Side-chain requirements for an antibody Fv against a GNAT family acetyltransferase

A loop phenylalanine, offering its aromatic ring to any approaching partner, is the most distinctive residue of the site examined here. It belongs to a GNAT family acetyltransferase from Bacillota, and the binder is an antibody Fv. All structures and effects on binding described below are computed by a structure prediction model, and none is measured in a laboratory.

Target sequence: MIESAKISLNFVKKEPFTGSYKGMRYRLHKGEDEIVTTVWPEPFCYEKTADELKTVKKFELTPEGKEEAVKWLNEEYESHFVRKL

Starting design: VH: QVELVQSGAEVKKPGESLKISCKGSGYSSLFLLIGWVRQAPGKGLEWMGIIRTSNSLTRYSPSFQGQVTISADKSISTAYLQWSSLKASDTAMYYCATLTLRFLVYAYWGQGTLVTVSS VL: DIALTQPASVSGSPGQSITISCTGTSSEFGEDNYLSWYQQHPGKAPKLMIYDVSERPSGVSNRFSGSKSGNTASLTISGLQAEDEADYYCSSLNLRTAITVFGGGTKLTVL

Structure prediction before any mutation:
Amino acid sequence: MIESAKISLNFVKKEPFTGSYKGMRYRLHKGEDEIVTTVWPEPFCYEKTADELKTVKKFELTPEGKEEAVKWLNEEYESHFVRKL
Amino acid sequence: QVELVQSGAEVKKPGESLKISCKGSGYSSLFLLIGWVRQAPGKGLEWMGIIRTSNSLTRYSPSFQGQVTISADKSISTAYLQWSSLKASDTAMYYCATLTLRFLVYAYWGQGTLVTVSS
Amino acid sequence: DIALTQPASVSGSPGQSITISCTGTSSEFGEDNYLSWYQQHPGKAPKLMIYDVSERPSGVSNRFSGSKSGNTASLTISGLQAEDEADYYCSSLNLRTAITVFGGGTKLTVL
Repeated sequence: MIESAKISLNFVKKEPFTGSYKGMRYRLHKGEDEIVTTVWPEPFCYEKTADELKTVKKFELTPEGKEEAVKWLNEEYESHFVRKL
Repeated sequence: QVELVQSGAEVKKPGESLKISCKGSGYSSLFLLIGWVRQAPGKGLEWMGIIRTSNSLTRYSPSFQGQVTISADKSISTAYLQWSSLKASDTAMYYCATLTLRFLVYAYWGQGTLVTVSS
Repeated sequence: DIALTQPASVSGSPGQSITISCTGTSSEFGEDNYLSWYQQHPGKAPKLMIYDVSERPSGVSNRFSGSKSGNTASLTISGLQAEDEADYYCSSLNLRTAITVFGGGTKLTVL
């Protein structure tokens, strides 16, 4: 699972944080006063992936909001990226 | 894992409107990205477009842009393909299919809806 | 507007191997594209046979294999059987646009 302790809110406030987990790419960045969290399929970067393939959710720009963002990342993984063909 | 059940066959006249449906059951997470594919009698597969059911963001094939409307109602796990004015050349089998997010392929297909448009 | 070119038909005898080609341009075969193959028996919906150039879904026989070289993808069926008689379509999905294209299809006849 994706671990909240490995994602710094202070980093996210300054620069986009990106990562990958078992076929799911993800990005956290600061919006106006929020954490904008995005997931999309590997192997491509955020900029090369069509918007139709991206899932976006916003969270409060707080430590509690970061915890909710990471919880949501793990939920999105279980819902869309764990299945095999 | 997901079953796509399409509405029944249609017999129409040119100029009539039509809305056909594709209803998903099973794993709801697999009813996220729904594509529509046309197959005219004796012809090949033609991709028409795709909809993201969570926010209705759509992408059309250039060949079908402005010719049809793709829509969805996620509350009932249903996607739609709609014509405002049918032409005889719209006679075809129409399939819906799920695009799997992890592998980006159409893995699950509906049974097809035959649309016949004749005068 | 974008075309994937396949032969209209191919044929083979039971037990033989056959190959179906699919040729496009760099816009269908670039790094931003996913390639797949579908089988369609008469009156049935298409079935996914190969994804990501060469991967097989669970339940697809290892007699089916896929490859790519340059702007040509190939589907090879070894140990040809009567039930392999069907139409076969290659497909390319572009990740930047989410647009999919299908090849014109190839009718496989088993003699």

Binder residues carry the prefix H: (heavy chain) or L: (light chain) and are numbered sequentially along each chain; residues without a prefix belong to the target. In the starting model, the light chain meets the phenylalanine, F44, and the terminal L85. CDR-H2 lies along D51 to T55, CDR-H1 faces S79, H80 and R83, and CDR-H3 reaches P41, L53 and F81. Each trial applies mutations chosen by a script to the best design so far, called the reference.

Trial 1. H:R52->N replaces a CDR-H2 arginine that rests against T55 and hydrogen-bonds to it and to the backbone of E52. With this mutation in place, the binder is predicted to outbind the starting design by a wide margin, and it becomes the reference. The asparagine bonds to the backbones of both E52 and K54, while H:Q1 reaches R83 and L:A98 leaves E52. A short amide probably fits this stretch of main chain better than a long, charged side chain.

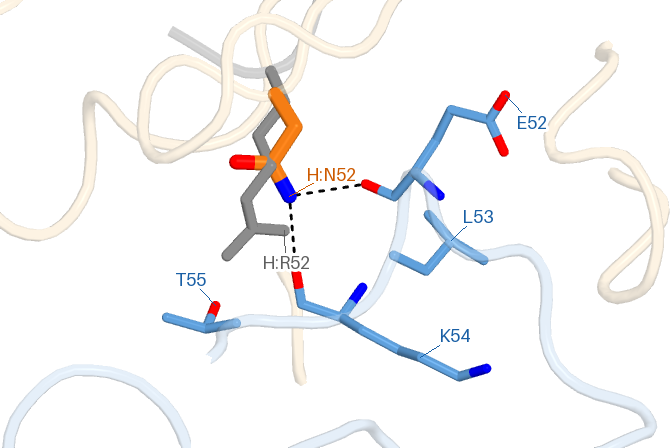
H:R52->N beside E52, L53, K54 and T55, with the old side chain in gray, the new one in orange and target residues in blue. Here and below, any dashes link polar atoms that lie close in one sampled model; the text goes by what most predictions agree on, which may be fewer bonds.

Trial 2. H:Y27->E + H:L30->S alters two CDR-H1 residues that lie against R83. As far as predicted binding goes, the pair is neutral, and the reference stands. The glutamate finds no lasting partner, and the serine only grazes H80. Their packing against R83 therefore seems dispensable.

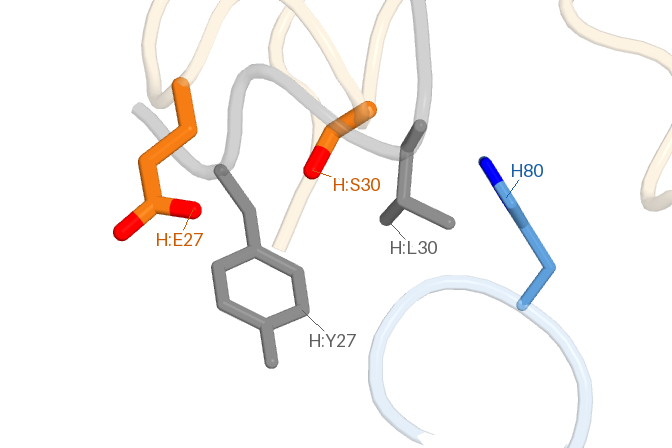
H:Y27->E + H:L30->S near H80, with the old binder superimposed on the new pose.

Trial 3. H:L32->W + L:T97->V changes a leucine that contacts H80 and a threonine at the fringe of A50 and E52. Once these mutations are made, the modelled interaction is undermined, and neither is kept. The tryptophan lies on T55 instead of H80, nearby heavy-chain contacts rearrange, and the valine merely brushes A50. The indole may be too bulky here, although its effect cannot be separated from that of the valine.

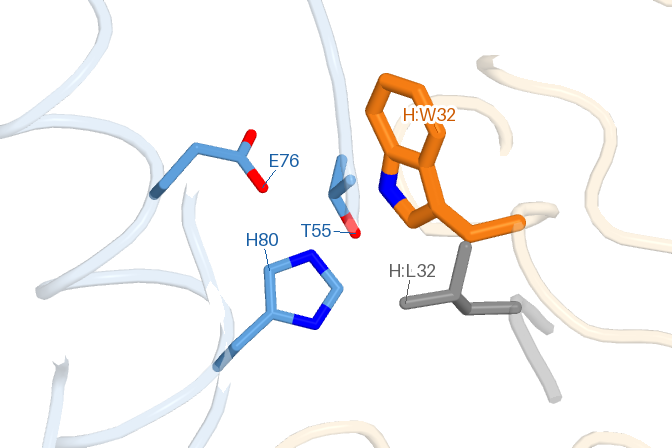
H:L32->W with target residues T55, E76 and H80.

Trial 4. L:L95->A shortens a CDR-L3 leucine that touches P43 and F44 and shares a main-chain hydrogen bond with A50. With alanine installed, the design is expected to prove an equivalent binder, so the leucine stays. Alanine loses P43 but keeps F44 and the bond to A50, and L:Y34 also settles against F44. Because the bond belongs to the backbone, it plausibly survives a considerable change in side-chain size.

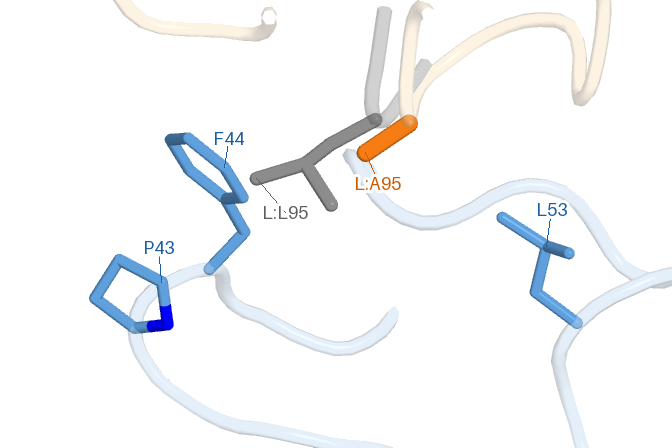
L:L95->A with P43, F44 and L53.

Trial 5. L:R96->S removes an arginine that lies against K48, where two positive charges sit close together. The change is computed to be neutral for binding and is not retained. Serine hydrogen-bonds to the backbone of K48. Relief of repulsion and the new bond may offset the lost packing, or solvent may already screen the charges.

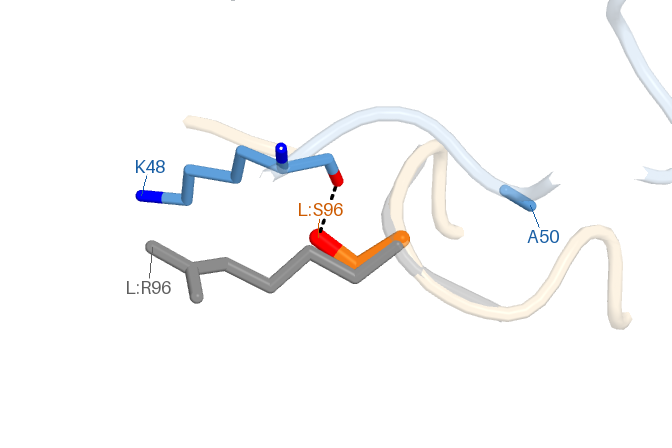
L:R96->S beside K48 and A50.

Trial 6. H:S54->D + L:Y34->I replaces a serine that skims K54 and T55 and a tyrosine with no stable target contact in the reference. With both in place, the binder appears in the model to outbind the reference, and both are carried forward. The aspartate now rests on T55, as does H:L32, whereas the isoleucine has no persistent contact. A closer fit around T55 is a possible cause, perhaps aided by attraction to K54, but neither mutation is tested alone.

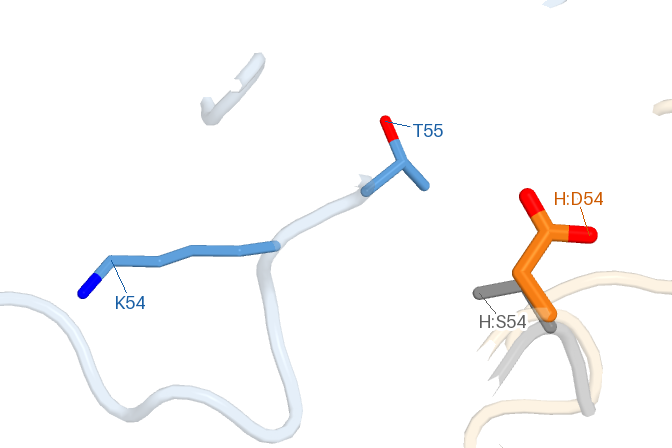
H:S54->D beside K54 and T55.

Trial 7. H:A107->I + L:Y51->H changes two neighbours of L85, a CDR-H3 alanine that scarcely reaches it and a framework tyrosine that leans on it. For predicted binding to the target, the combination is neutral and is set aside. Both new side chains contact L85, and H:D54 bonds to the backbone of V56. However, the bond from H:S29 to S79, the contact of H:L30 with R83 and a salt bridge between L:D32 and K48 disappear, so gains and losses may cancel.

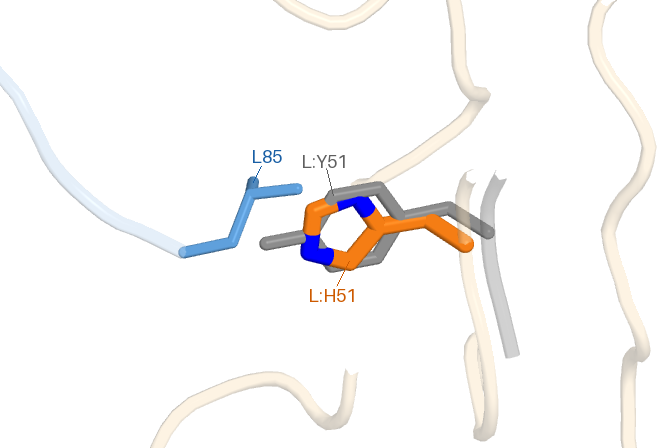
L:Y51->H next to the target's L85.

Trial 8. L:L95->W enlarges the leucine that sits on F44 and bonds through its backbone to A50. Once this mutation is made, the predicted interaction is strengthened, and the variant becomes the reference. Tryptophan keeps both contacts and extends to K48 and T49, while H:L104 gains F44. The broad ring presumably covers enough of the loop to outweigh two losses, the salt bridge from L:D32 to K48 and a bond from H:N55 to the K54 backbone.

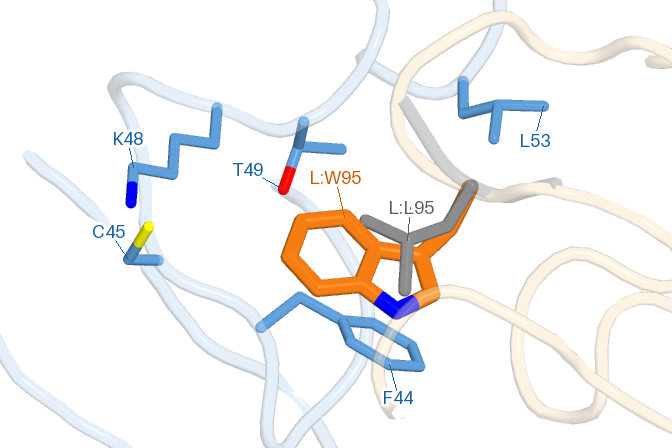
L:L95->W among F44, C45, K48, T49 and L53.

Trial 9. H:F103->H exchanges a CDR-H3 phenylalanine that rests on L85. With histidine installed, the design is expected to be an inferior binder, and phenylalanine is retained. Histidine still meets L85, though H:L32 loses T55. A smaller, more polar ring is probably a poorer partner for leucine, at least in this background.

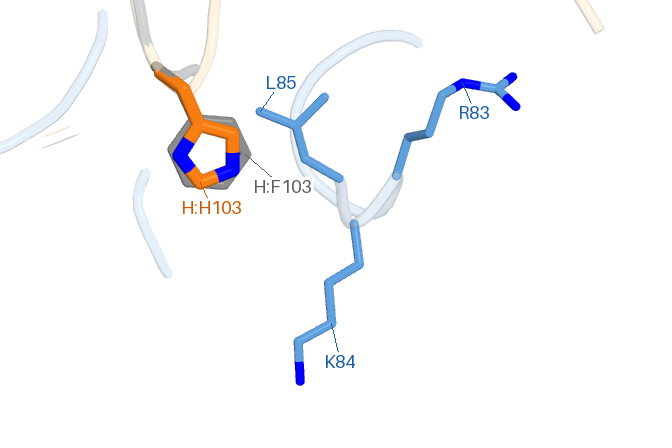
H:F103->H with R83, K84 and L85.

Trial 10. H:L99->H replaces a CDR-H3 leucine that makes only glancing contact with L53. The change severely hurts predicted binding and is discarded. Histidine has no stable target contact, yet H:L104 and L:I34 both leave F44 and H:L32 leaves T55, while L:W95 gains P41 and E42 and H:D54 gains T55. Such scattered shifts suggest that the leucine supports the shape of the binding loops, a role a polar ring may fill badly.

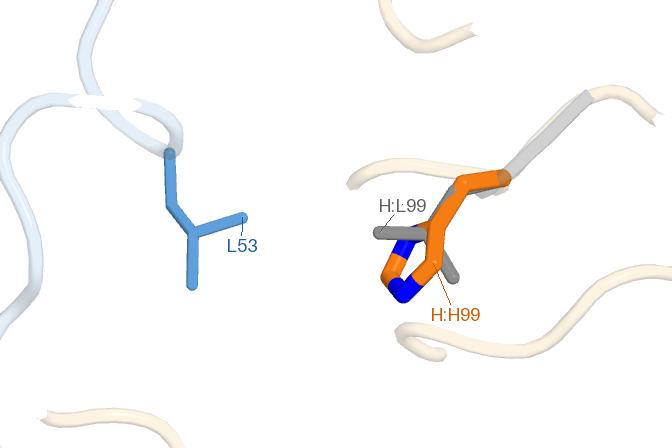
H:L99->H near the target's L53.

Trial 11. H:L32->Y + H:F103->V alters the leucine spanning T55 and H80 and the phenylalanine on L85. With the pair in place, the binder is predicted to underperform the reference greatly, and neither mutation is kept. Tyrosine hydrogen-bonds to T55 and retains H80, and valine retains L85. Meanwhile H:R102 approaches the like-charged K84, and H:N55 loses its bond to the D51 backbone. Crowding at H:32 and reduced hydrophobic cover at H:103 could each contribute.

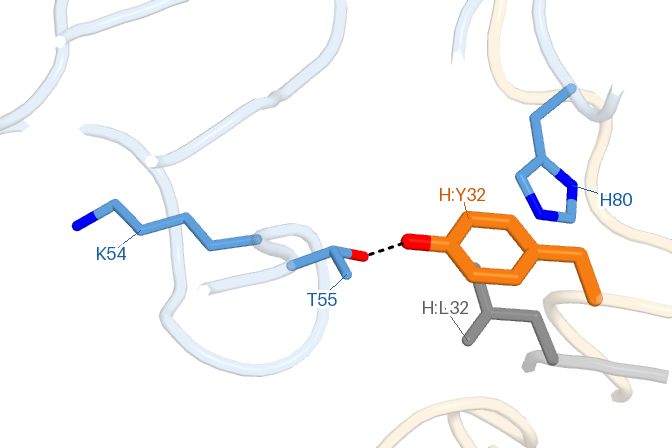
H:L32->Y with K54, T55 and H80.

Trial 12. H:R59->K + L:W95->A changes the arginine that forms a salt bridge with E52 and the tryptophan covering F44, K48 and T49. As far as computed binding goes, the pair is beneficial, and it defines the new reference. Lysine preserves the packing and salt bridge with E52, while alanine keeps F44 and the backbone bond to A50 but gives up K48 and T49. These contacts do not explain the gain. The earlier results at L:95 hint that lysine is responsible, but no variant isolates it.

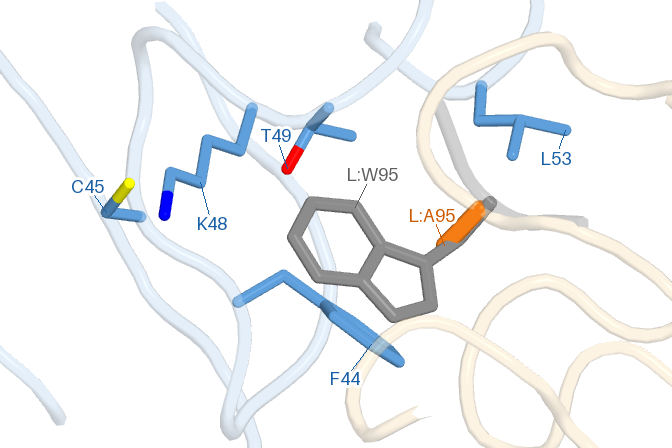
L:W95->A among F44, C45, K48, T49 and L53.

Trial 13. H:S29->F replaces a serine that touches S79 and forms hydrogen bonds with the S79 backbone and, through its own main chain, with H80. Once the mutation is made, the modelled interaction remains about as strong as in the reference, which is unchanged. Phenylalanine gives up these contacts and lies on R83 in place of H:Y27 and H:L30. This edge of the interface seems to accept alternative arrangements.

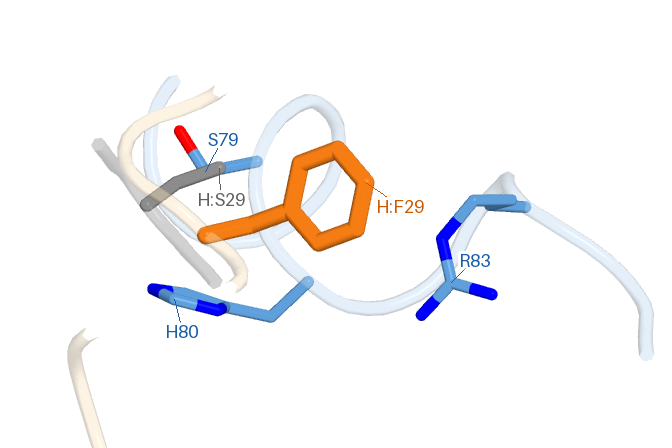
H:S29->F with S79, H80 and R83.

Trial 14. L:E31->F substitutes a CDR-L1 glutamate at the margin of F44. With phenylalanine installed, the design is predicted to be an equivalent binder and is not adopted. The new ring likewise only brushes F44, so the position is probably too peripheral for either charge or aromatic character to matter.

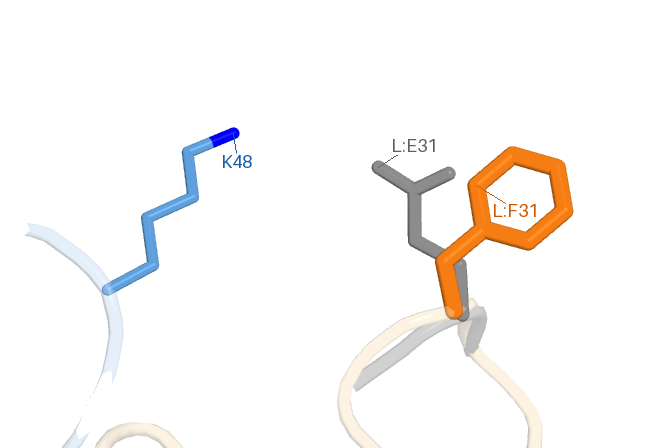
L:E31->F shown with K48.

Trial 15. H:L33->I swaps a leucine lightly touching E52 and L53 for its isomer. The change is neutral for predicted binding, and leucine stays. Isoleucine sits more firmly on L53, H:D54 bonds to the V56 backbone, and L:A98 replaces H:L57 against E52. These adjustments appear to redistribute contact without a net benefit.

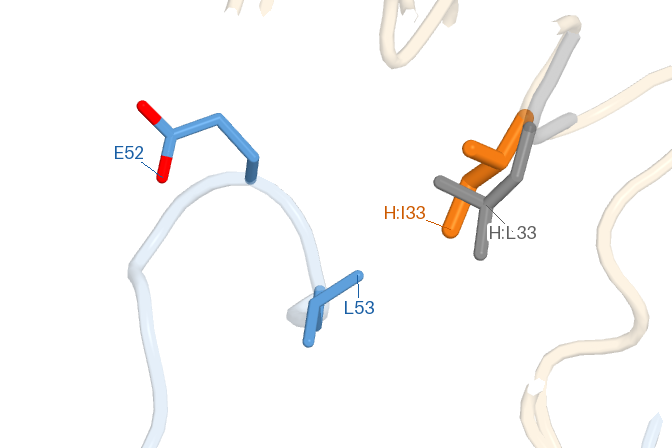
H:L33->I beside E52 and L53.

Trial 16. H:S29->P + H:F103->H changes the serine bonded to S79 and H80 and the phenylalanine against L85. With both in place, the binder appears in the model to match the reference, which is retained. Proline loses the hydrogen bonds but rests on S79, joined by H:Y27, and histidine keeps L85. Since the same histidine is unfavorable alone in trial 9, either the proline or the mutations of trial 12 may offset its cost.

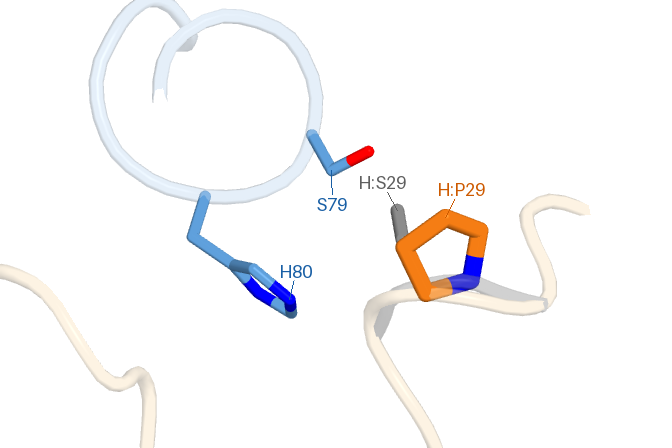
H:S29->P beside S79 and H80.

Trial 17. H:Y108->E replaces a CDR-H3 tyrosine that only just reaches R83. In terms of predicted binding, the mutation is neutral and is not kept. Despite its complementary charge, the glutamate forms no steady contact with R83, while H:Y27 leaves R83 and H:S29 leaves S79. This again suggests that these CDR-H1 contacts contribute little.

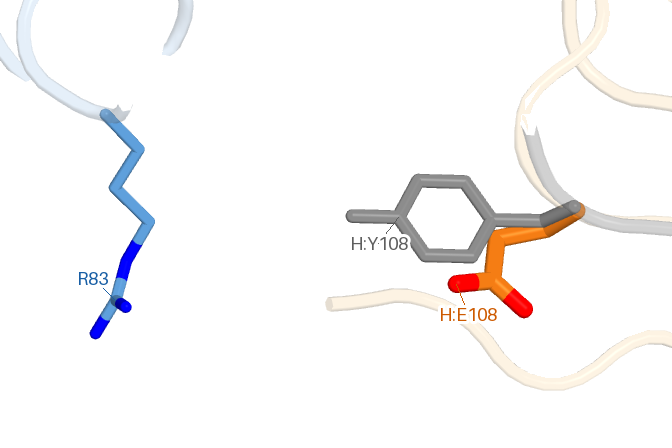
H:Y108->E near R83.

The best design overall is that of trial 12, which is predicted to bind far better than the start and has a confidently modelled interface. It differs from the start by H:R52->N + H:S54->D + H:R59->K + L:Y34->I + L:L95->A.

Final design: VH: QVELVQSGAEVKKPGESLKISCKGSGYSSLFLLIGWVRQAPGKGLEWMGIINTDNSLTKYSPSFQGQVTISADKSISTAYLQWSSLKASDTAMYYCATLTLRFLVYAYWGQGTLVTVSS VL: DIALTQPASVSGSPGQSITISCTGTSSEFGEDNILSWYQQHPGKAPKLMIYDVSERPSGVSNRFSGSKSGNTASLTISGLQAEDEADYYCSSLNARTAITVFGGGTKLTVL

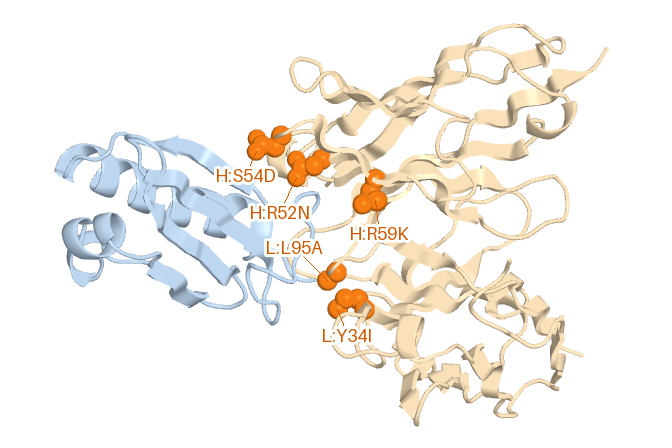
The whole final complex, with the target in pale blue, the binder in pale orange and side chains that differ from the start as orange spheres.

Against this target, the predictions favor compact polar residues along the stretch from E52 to T55. The clearest case is asparagine at H:52, bonded to the target backbone. Aspartate at H:54 and a lysine at H:59 paired with E52 also belong to favored designs, although each arrives with a second mutation. The hydrophobic contacts come from H:L101 on P41, H80 and F81 and H:L104 on P41, F44 and L53, neither varied here, together with L:I34 on F44 and H:F103 on L85. At L:95, leucine, tryptophan and alanine all preserve the contact with F44 and the backbone bond to A50.

The predictions also favor keeping leucine at H:99, where histidine is very costly despite how little the position touches the target. Large aromatics at H:32 and valine at H:103 are best avoided, though that evidence comes from paired mutations, and histidine at H:103 is a risk that depends on context. The substitutions tried around S79 and R83, or at L:31 and L:96, are tolerated but offer no predicted gain.